Antibody Fv variants against an Imm33 domain protein

The target is the bacterial Immunity protein Imm33 domain-containing protein.

Target sequence: MLWNFWNAWKIRKGIKKPIIFIENAGGCICTKSIFNGKTPIKWCFRVKSVAPEDNGWRFIGKSDSESYINIAENNVFLDFNTLANIDPSILMLYNMPVGTDLYIVKDKGKIRFFKTGTKEEIEIDYRSL

Starting Fv, numbered sequentially along each chain: VH: EVQLVQSGAEVKKPGASVKVSCKASGYLFNRFPIHWVRQAPGQGLEWIGYIHPTSGDITYARKFQGRVTMTADTSTSTVYMELSSLRSEDTAVYYCARASPKDMDAFAYWGQGTLVTVSS VL: DVQVTQSPSSLSASVGDRVTITCRSSQSLVNPEGKNELSWYLHKPGKAPQLLIYEASKRASGVPDRFSGSGSGTDFTLTISSLQPEDFATYYCQQYITDHRTFGQGTKVEIK

This is the structural model for those sequences.
């Protein structure tokens, strides 16, 4: 995914404006390790919004420890579209309801979602995006 | 720091029920299933089941189906495991356990254990 | 349910010895990502179990590098390269390929 790597780097540096995939998608929170390209997204959940601009989505990286996640300075609030330019797999989640809590499994290039802490796979209807 | 703090030791008679609590701390306390594992004297570790505190999703090991009930109180970040129709073979130390974000499945965090003694 | 069986049930060893414990599963523990969903735990009387190894070969945080895990599919090994006095314990493998977790029967490691 060479273009994805270079586009993500350009977006992180402020050189390239993100593509808008979803109009008025709102903001979300991810760990800095995801934003800085140090780890892929592993865990995704949606909580009740804490502000009008917050869509409730939260993203945790594969290598993030619980102590790292719990430090506020290790998390960033950003536009959902900006994060989607870094990792487009989150577009599949956008319409999932508050209370959604899933982890990502990469299966030979295919992205699969499972309920956190279980082996139950969730099928996401991509056409409702 | 994640901590799982369990209720104190219990002494019960055969046929009674016991309810053990596990209070979780930390930012992610509601996001992972809490598992229960026991060890009877001279025996190995035995998985009992799990409950997800927020979703209420539950799975019990086949051996305990019908005798175990797990519940959660998200307002106090506490899960409970109730075992009914107690027998002497249920004498054991009962542990709660939880995975971490890194693996999602392996039990990185454990409670201190609760001794349940079933005797006449 | 997926069953896991450990060997040996117990062993005696001296400080400094290399110790090997095996775990055999009734079915493959390889998940869709190609990872082996097997963990190893250390358990001492009066203490909570401690995670040593996950994904068959990855050491948990804070675990000394004398502990290593290997194997794939159905056959797995925990190795302690140089046994220390604090390694007296019972060791358990656990499969987590399904929601119904199962532990091996345990291997008690005793110092001669």
């Amino acid at each position: 995914m060479l273009w994805n790597f270079w586009n993500a780097w350009k977006i992180r540096k402020g050189i390239k404006k993100p593509i808008i995939f979803i109009e008025n998608a709102g903001g979300c929170i991810c760990t800095k390790s995801i934003f800085n390209g140090k780890t892929p997204i592993k865990w995704c959940f949606r909580v009740k919004s804490v502000a009008p601009e917050d869509n409730g989505w939260r993203f945790i990286g594969k290598s993030d420890s619980e102590s790292y996640i719990n430090i506020a300075e290790n998390n960033v609030f950003l536009d959902f579209n900006t994060l989607a330019n870094i990792d487009p797999s989150i577009l599949m989640l956008y319409n999932m309801p508050v209370g959604t809590d899933l982890y990502i499994v990469k299966d030979k290039g295919k992205i699969r979602f499972f309920k956190t802490g279980t082996k139950e796979e969730i099928e996401i209807d991509y056409r409702s995006l | 720091e994640v901590q799982l703090v369990q209720s104190g030791a219990e002494v019960k008679k055969p046929g009674a029920s016991v309810k053990v609590s596990c209070k979780a701390s930390g930012y992610l306390f509601n996001r992972f299933p809490i598992h229960w594992v026991r060890q009877a004297p001279g025996q190995g570790l035995e998985w009992i089941g799990y409950i997800h505190p927020t979703s209420g999703d539950i799975t019990y090991a086949r051996k305990f189906q019908g005798r175990v009930t797990m519940t959660a109180d998200t307002s106090t970040s506490t899960v409970y495991m109730e075992l009914s129709s107690l027998r002497s073979e249920d004498t054991a130390v009962y542990y709660c356990a939880r995975a971490s974000p890194k693996d999602m499945d392996a039990f990185a965090y454990w409670g201190q254990g609760t001794l349940v003694t079933v005797s006449s | 349910d997926v069953q896991v069986t450990q060997s040996p049930s117990s062993l005696s060893a001296s400080v400094g010895d290399r110790v090997t414990i095996t775990c055999r599963s009734s079915q493959s523990l390889v998940n869709p990502e190609g990872k082996n969903e097997l963990s190893w735990y250390l358990h001492k009387p009066g203490k909570a179990p401690q995670l040593l190894i996950y994904e068959a070969s990855k050491r948990a945080s804070g675990v000394p590098d004398r502990f290593s895990g290997s194997g794939s599919g159905t056959d797995f090994t925990l190795t302690i390269s140089s046994l220390q006095p604090e390694d007296f314990a019972t060791y358990y493998c656990q499969q987590y390929i399904t929601d119904h977790r199962t532990f091996g029967q345990g291997t008690k490691v005793e110092i001669k």

Every structure and effect reported here is a computed prediction, not a measurement.

1. VH Asp57Glu lengthens a CDR-H2 side chain that forms a salt bridge with target Lys115 and sits near target Glu120. The predicted outcome for engagement of the target is a loss, so the starting design remains the reference. No reliable pose emerges, but the longer acid may fit poorly between these opposite charges.

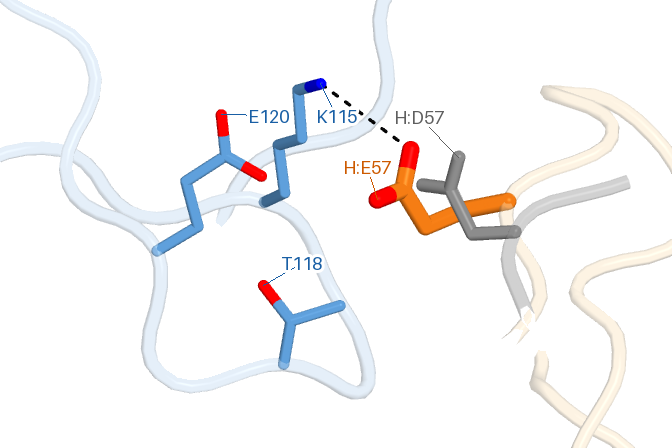
VH Asp57Glu, with the old side chain gray, the new one orange, and target Lys115, Thr118 and Glu120 blue. Only one of the repeated predictions is pictured each time, with dashes for its possible hydrogen bonds; only those that persist from model to model count as bonds in the text.

2. VH His52Tyr replaces a CDR-H2 residue that grazes target Asp101 and Thr116. The thing to know is that it weakens the modelled interaction. The complex cannot be placed with confidence, so crowding by the larger ring is only a guess.

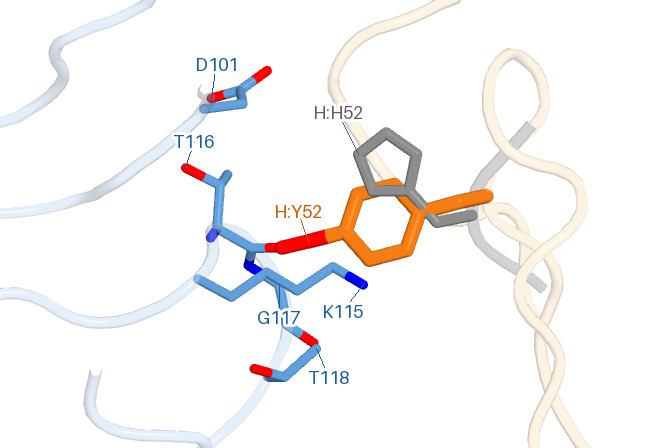
VH His52Tyr beside target Asp101, Lys115 and Thr116.

3. VL Pro32Lys changes a CDR-L1 proline resting against target Asp107 and Arg112. It leaves the Fv a weaker predicted binder. The new contacts are uncertain, though Arg112 may repel the added positive charge.

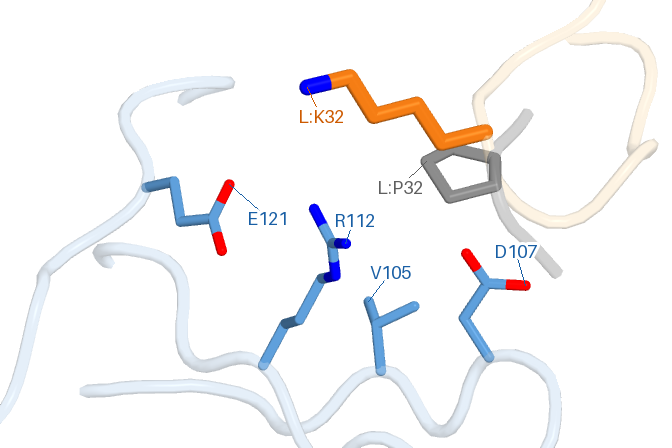
VL Pro32Lys with target Val105, Asp107 and Arg112.

4. VL Pro32Leu swaps the same proline, beside target Asp107 and Arg112, for a branched hydrophobic residue. From what the model says, it likely enhances binding greatly, and this variant becomes the reference. Leucine packs against target Phe114, and that nonpolar contact seems to outweigh the loss of VL Glu33's hydrogen bond to the target Lys106 backbone.

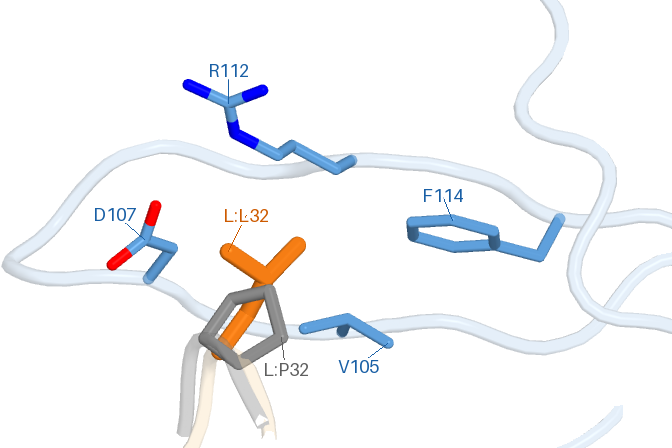
VL Pro32Leu with target Asp107, Arg112 and Phe114.

5. VH Arg98Asn, VL Leu32Arg and VL Ile97Glu come together. The original residues respectively pair with target Glu66 from CDR-H3, contact target Phe114, and brush target Lys119 from CDR-L3. The computed outcome is a large loss, with no dependable pose. Removing both a salt bridge and a hydrophobic contact could explain it, but the effects cannot be separated.

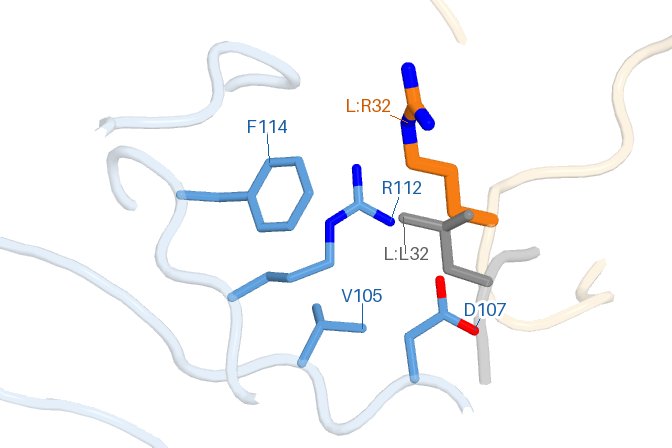
VL Leu32Arg near target Val105, Arg112 and Phe114.

6. VH Phe32Tyr and VH Asp105Ser accompany VL Leu32Arg. In the reference, the CDR-H1 phenylalanine touches target Trp43 and Thr116, the CDR-H3 aspartate pairs with target Lys119, and the leucine meets target Phe114. The point to note is that the set sharply weakens the predicted interaction. The pose is unresolved. Every variant with a positive charge at VL 32 fares poorly, although only trial 3 isolates that position.

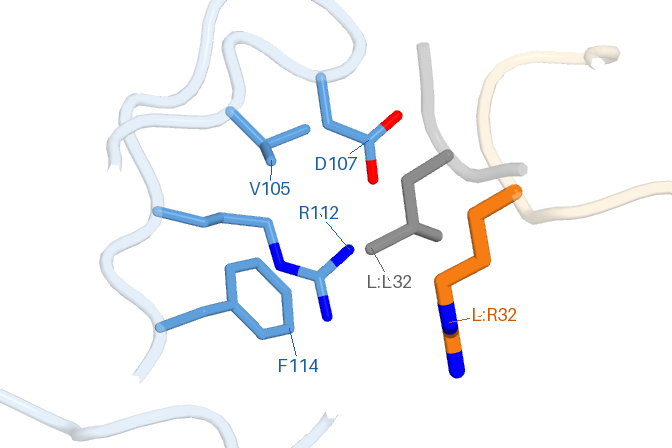
VL Leu32Arg among target Asp107, Arg112 and Phe114.

7. VH Leu28Met alters a CDR-H1 residue lying against target Trp43, Glu66 and Ile69. It leaves the Fv about as good a binder in the prediction, and the reference stands. Methionine keeps the same partners, suggesting that either similarly sized hydrophobic side chain serves.

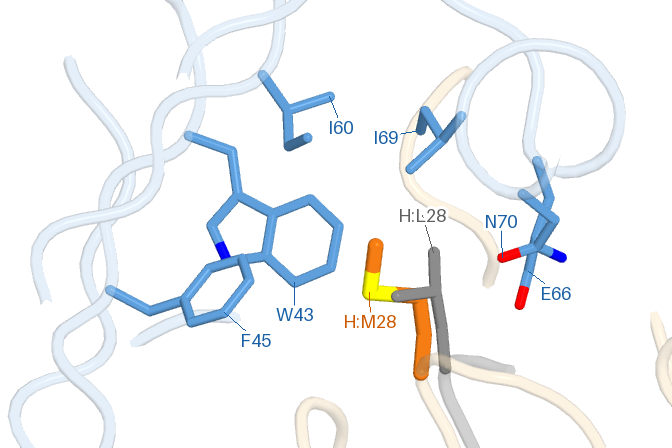
VH Leu28Met with target Trp43, Glu66 and Ile69.

8. VH Arg31Gln neutralizes a CDR-H1 residue that lies on target Trp43 and Phe45 and forms a salt bridge with target Asp101. According to the model, it likely diminishes binding greatly. Glutamine retains the aromatic contacts, which points to the missing charge pair as a cause. VH Leu28 also loses packing, and a new hydrogen bond from VH His52 to Asp101 apparently cannot compensate.

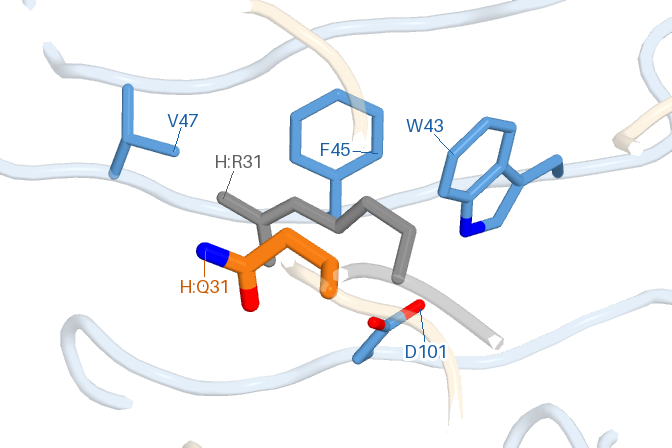
VH Arg31Gln with target Trp43, Phe45 and Asp101.

9. VH Lys102Leu replaces a CDR-H3 lysine that skims the target loop from Lys62 to Ser65. The predicted result for engagement is a loss. Leucine settles against target Ser63 and Ser65, while VH Phe32 leaves target Thr116. This polar loop may offer a hydrophobic group little reward.

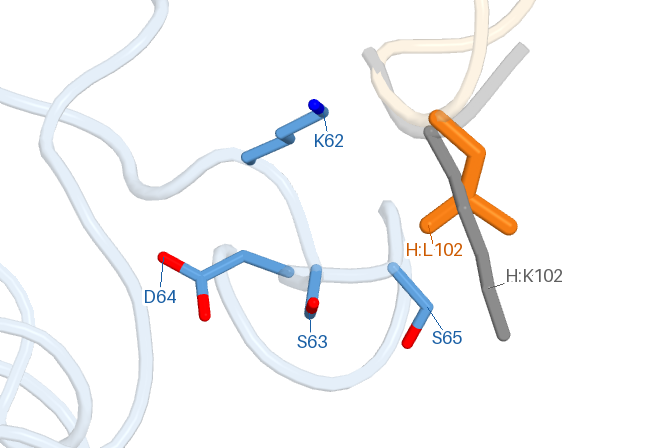
VH Lys102Leu alongside target Lys62, Ser63, Asp64 and Ser65.

10. VH Arg31Gln, VH Pro33Ala and VH Lys102Gln change the partner of target Asp101, a CDR-H1 proline on target Gly117, and the lysine near target Ser65. What matters is that together they weaken the modelled interaction. VH Gln31 keeps its aromatic neighbors without the salt bridge, VH Ala33 makes no lasting contact, and VH Gln102 touches Ser65. Given trial 8, losing the arginine may be explanation enough.

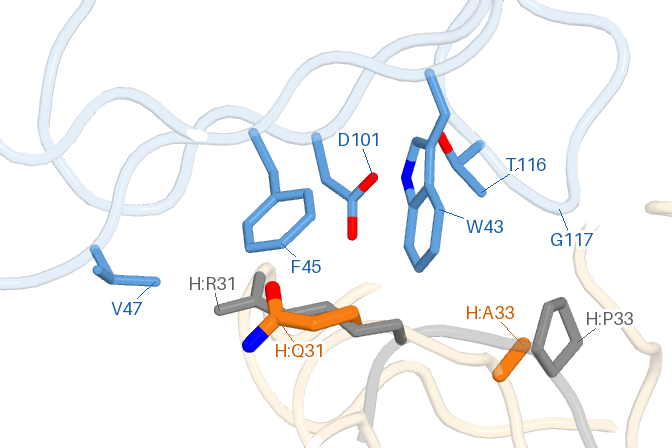
VH Arg31Gln and Pro33Ala with target Trp43, Phe45, Asp101 and Gly117.

11. VH Ser100Lys, VH Pro101Leu and VH Tyr109His all fall in CDR-H3. The serine grazes target Glu66, the tyrosine hydrogen-bonds to it, and the proline fits against target Trp43, Glu66 and Ile69. The combination leaves a much weaker predicted binder. Leucine misses Ile69, lysine and histidine scarcely reach Glu66, and VH Leu28 and Arg31 lose Trp43. The packing around that tryptophan appears disturbed, though no single mutation can be blamed.

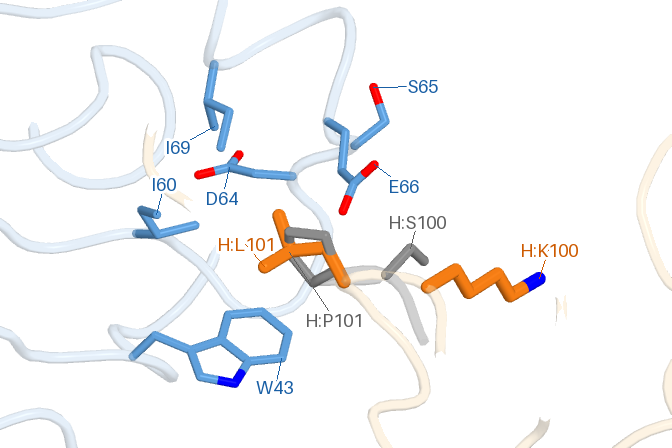
VH Pro101Leu and Ser100Lys near target Trp43, Glu66 and Ile69.

12. VH Leu28Gln, VH Asp105Asn and VL Tyr96Phe are combined. The leucine contacts target Trp43, Glu66 and Ile69, while the aspartate's charge and the CDR-L3 tyrosine's backbone both hold target Lys119. The model suggests that binding likely diminishes. Glutamine finds no stable partner, and the other two new residues only brush Lys119. These losses probably outweigh new hydrogen bonds elsewhere, to target Asp101 and Tyr103.

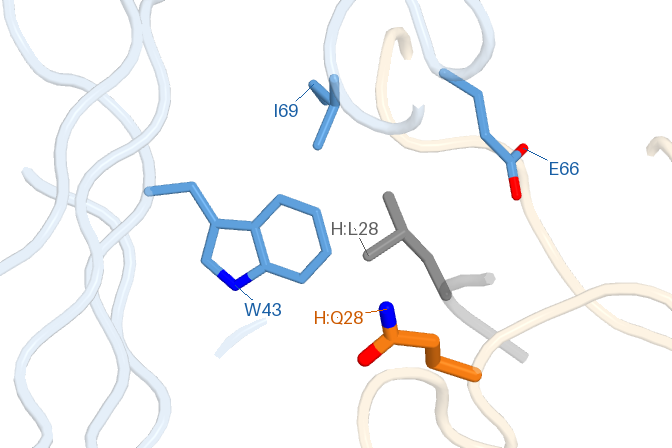
VH Leu28Gln with target Trp43, Glu66 and Ile69.

13. VH Lys102Leu returns with VH Met104Phe and VL Tyr96Gly. Beforehand, the lysine skims the target's Lys62 to Ser65 loop, the CDR-H3 methionine touches target Trp43, and the tyrosine's backbone bonds to target Lys119. The predicted outcome for engagement is an improvement, and all three enter the reference. Phenylalanine spans target Trp43, Tyr103 and Thr116, leucine meets target Ser63 and Ser65, and glycine preserves the backbone bond, although VL Glu37 loses its salt bridge to Lys119. Since Lys102Leu alone is unfavorable, the broader aromatic packing is a plausible cause, but no variant isolates it.

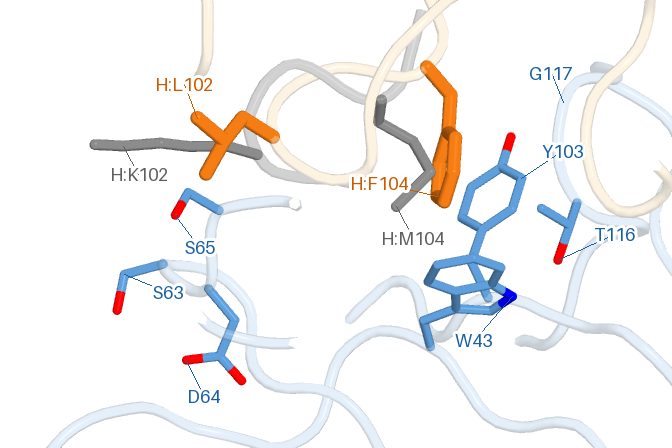
VH Met104Phe and Lys102Leu with target Trp43, Ser63, Ser65, Tyr103 and Thr116.

14. VH Arg31Gln is tried on this reference, where arginine still contacts target Trp43, Phe45 and Asp101. The thing to know is that it weakens the computed interaction. Glutamine again keeps the aromatic contacts and gives up the salt bridge, and VH Leu28 again slips off Trp43. The repetition supports a role for the positive charge.

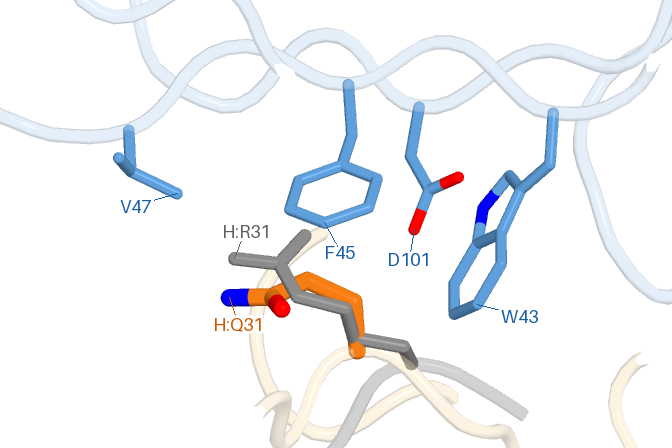
VH Arg31Gln beside target Trp43, Phe45, Val47 and Asp101.

15. VH Phe32Leu puts a smaller side chain at a CDR-H1 position touching target Trp43. It leaves the Fv a stronger predicted binder and is carried forward. Leucine keeps that contact, VH Pro101 gains a backbone hydrogen bond to target Lys42, and VH Phe104 packs against the same lysine, which gives up its salt bridge to VL Glu33. VH Tyr27 also meets target Ile69. The reduced bulk may let the neighboring loops settle closer.

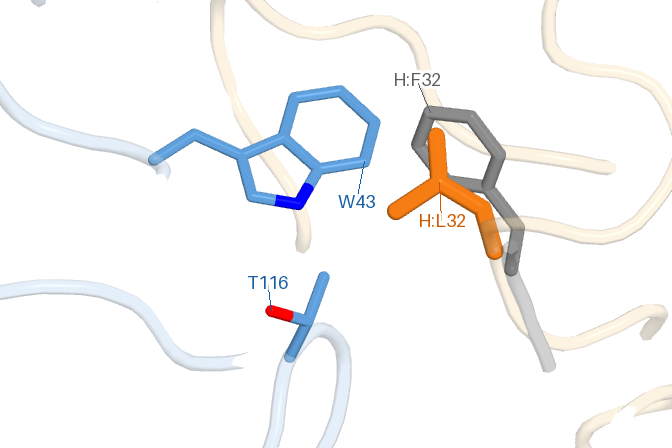
VH Phe32Leu with target Trp43 and Thr116.

16. VH Arg31Phe, VH Asp57Gly and VH Asp105Lys replace the salt-bridge partners of target Asp101, Lys115 and Lys119, respectively. From what the model says, they likely diminish binding severely. There is no trustworthy pose, but none of the replacements can keep its charge pair, and the new lysine may repel Lys119.

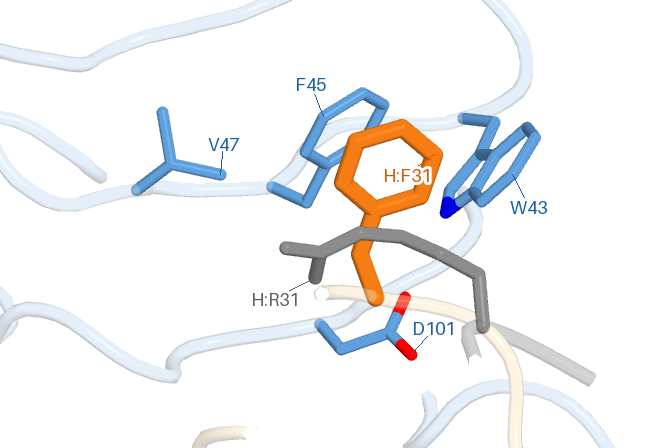
VH Arg31Phe near target Trp43, Phe45 and Asp101.

17. VH Arg98His changes the CDR-H3 arginine paired with target Glu66. The predicted outcome for engagement is a large loss. Histidine makes no persistent target contact, probably because it is too short and mostly uncharged.

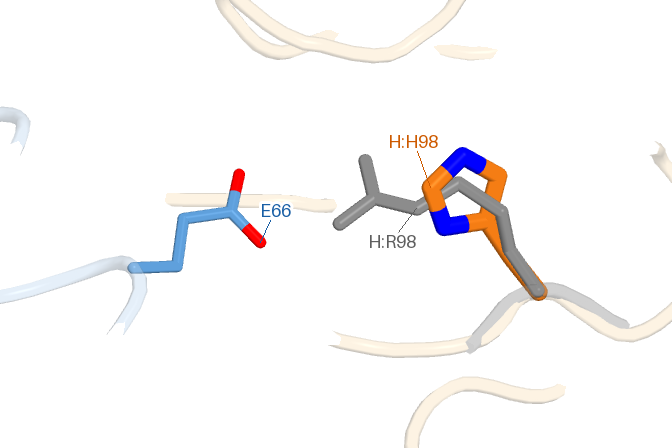
VH Arg98His with target Glu66.

The best design is the reference from trial 15, which is predicted to bind far better than the start. It carries VH Phe32Leu, Lys102Leu and Met104Phe, with VL Pro32Leu and Tyr96Gly.

Final sequence: VH: EVQLVQSGAEVKKPGASVKVSCKASGYLFNRLPIHWVRQAPGQGLEWIGYIHPTSGDITYARKFQGRVTMTADTSTSTVYMELSSLRSEDTAVYYCARASPLDFDAFAYWGQGTLVTVSS VL: DVQVTQSPSSLSASVGDRVTITCRSSQSLVNLEGKNELSWYLHKPGKAPQLLIYEASKRASGVPDRFSGSGSGTDFTLTISSLQPEDFATYYCQQGITDHRTFGQGTKVEIK

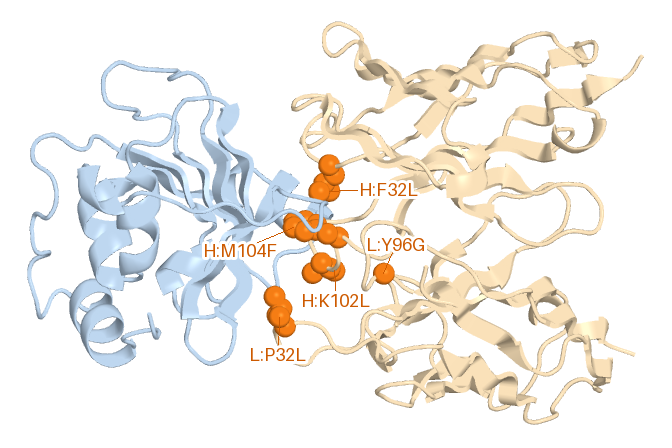
The final complex, with the target pale blue, the binder pale orange, and side chains that differ from the start as orange spheres.

The predictions favor hydrophobic packing around target Trp43, supplied by leucine or methionine at VH 28, leucine over phenylalanine at VH 32, and VH Pro101 and Phe104, the last two positions tested only in combinations. At a second patch, around target Phe114, they strongly favor leucine at VL 32.

Around these patches they favor matched charges, most clearly arginine at VH 31 for target Asp101 and at VH 98 for target Glu66. Aspartate suits VH 57 opposite target Lys115 and, on evidence from combined mutations, VH 105 opposite target Lys119. VL 96 bonds through its backbone and can be glycine in the final context. The predictions argue against removing these VH salt bridges, lengthening VH Asp57 to glutamate, placing tyrosine at VH 52, or putting a positive charge at VL 32.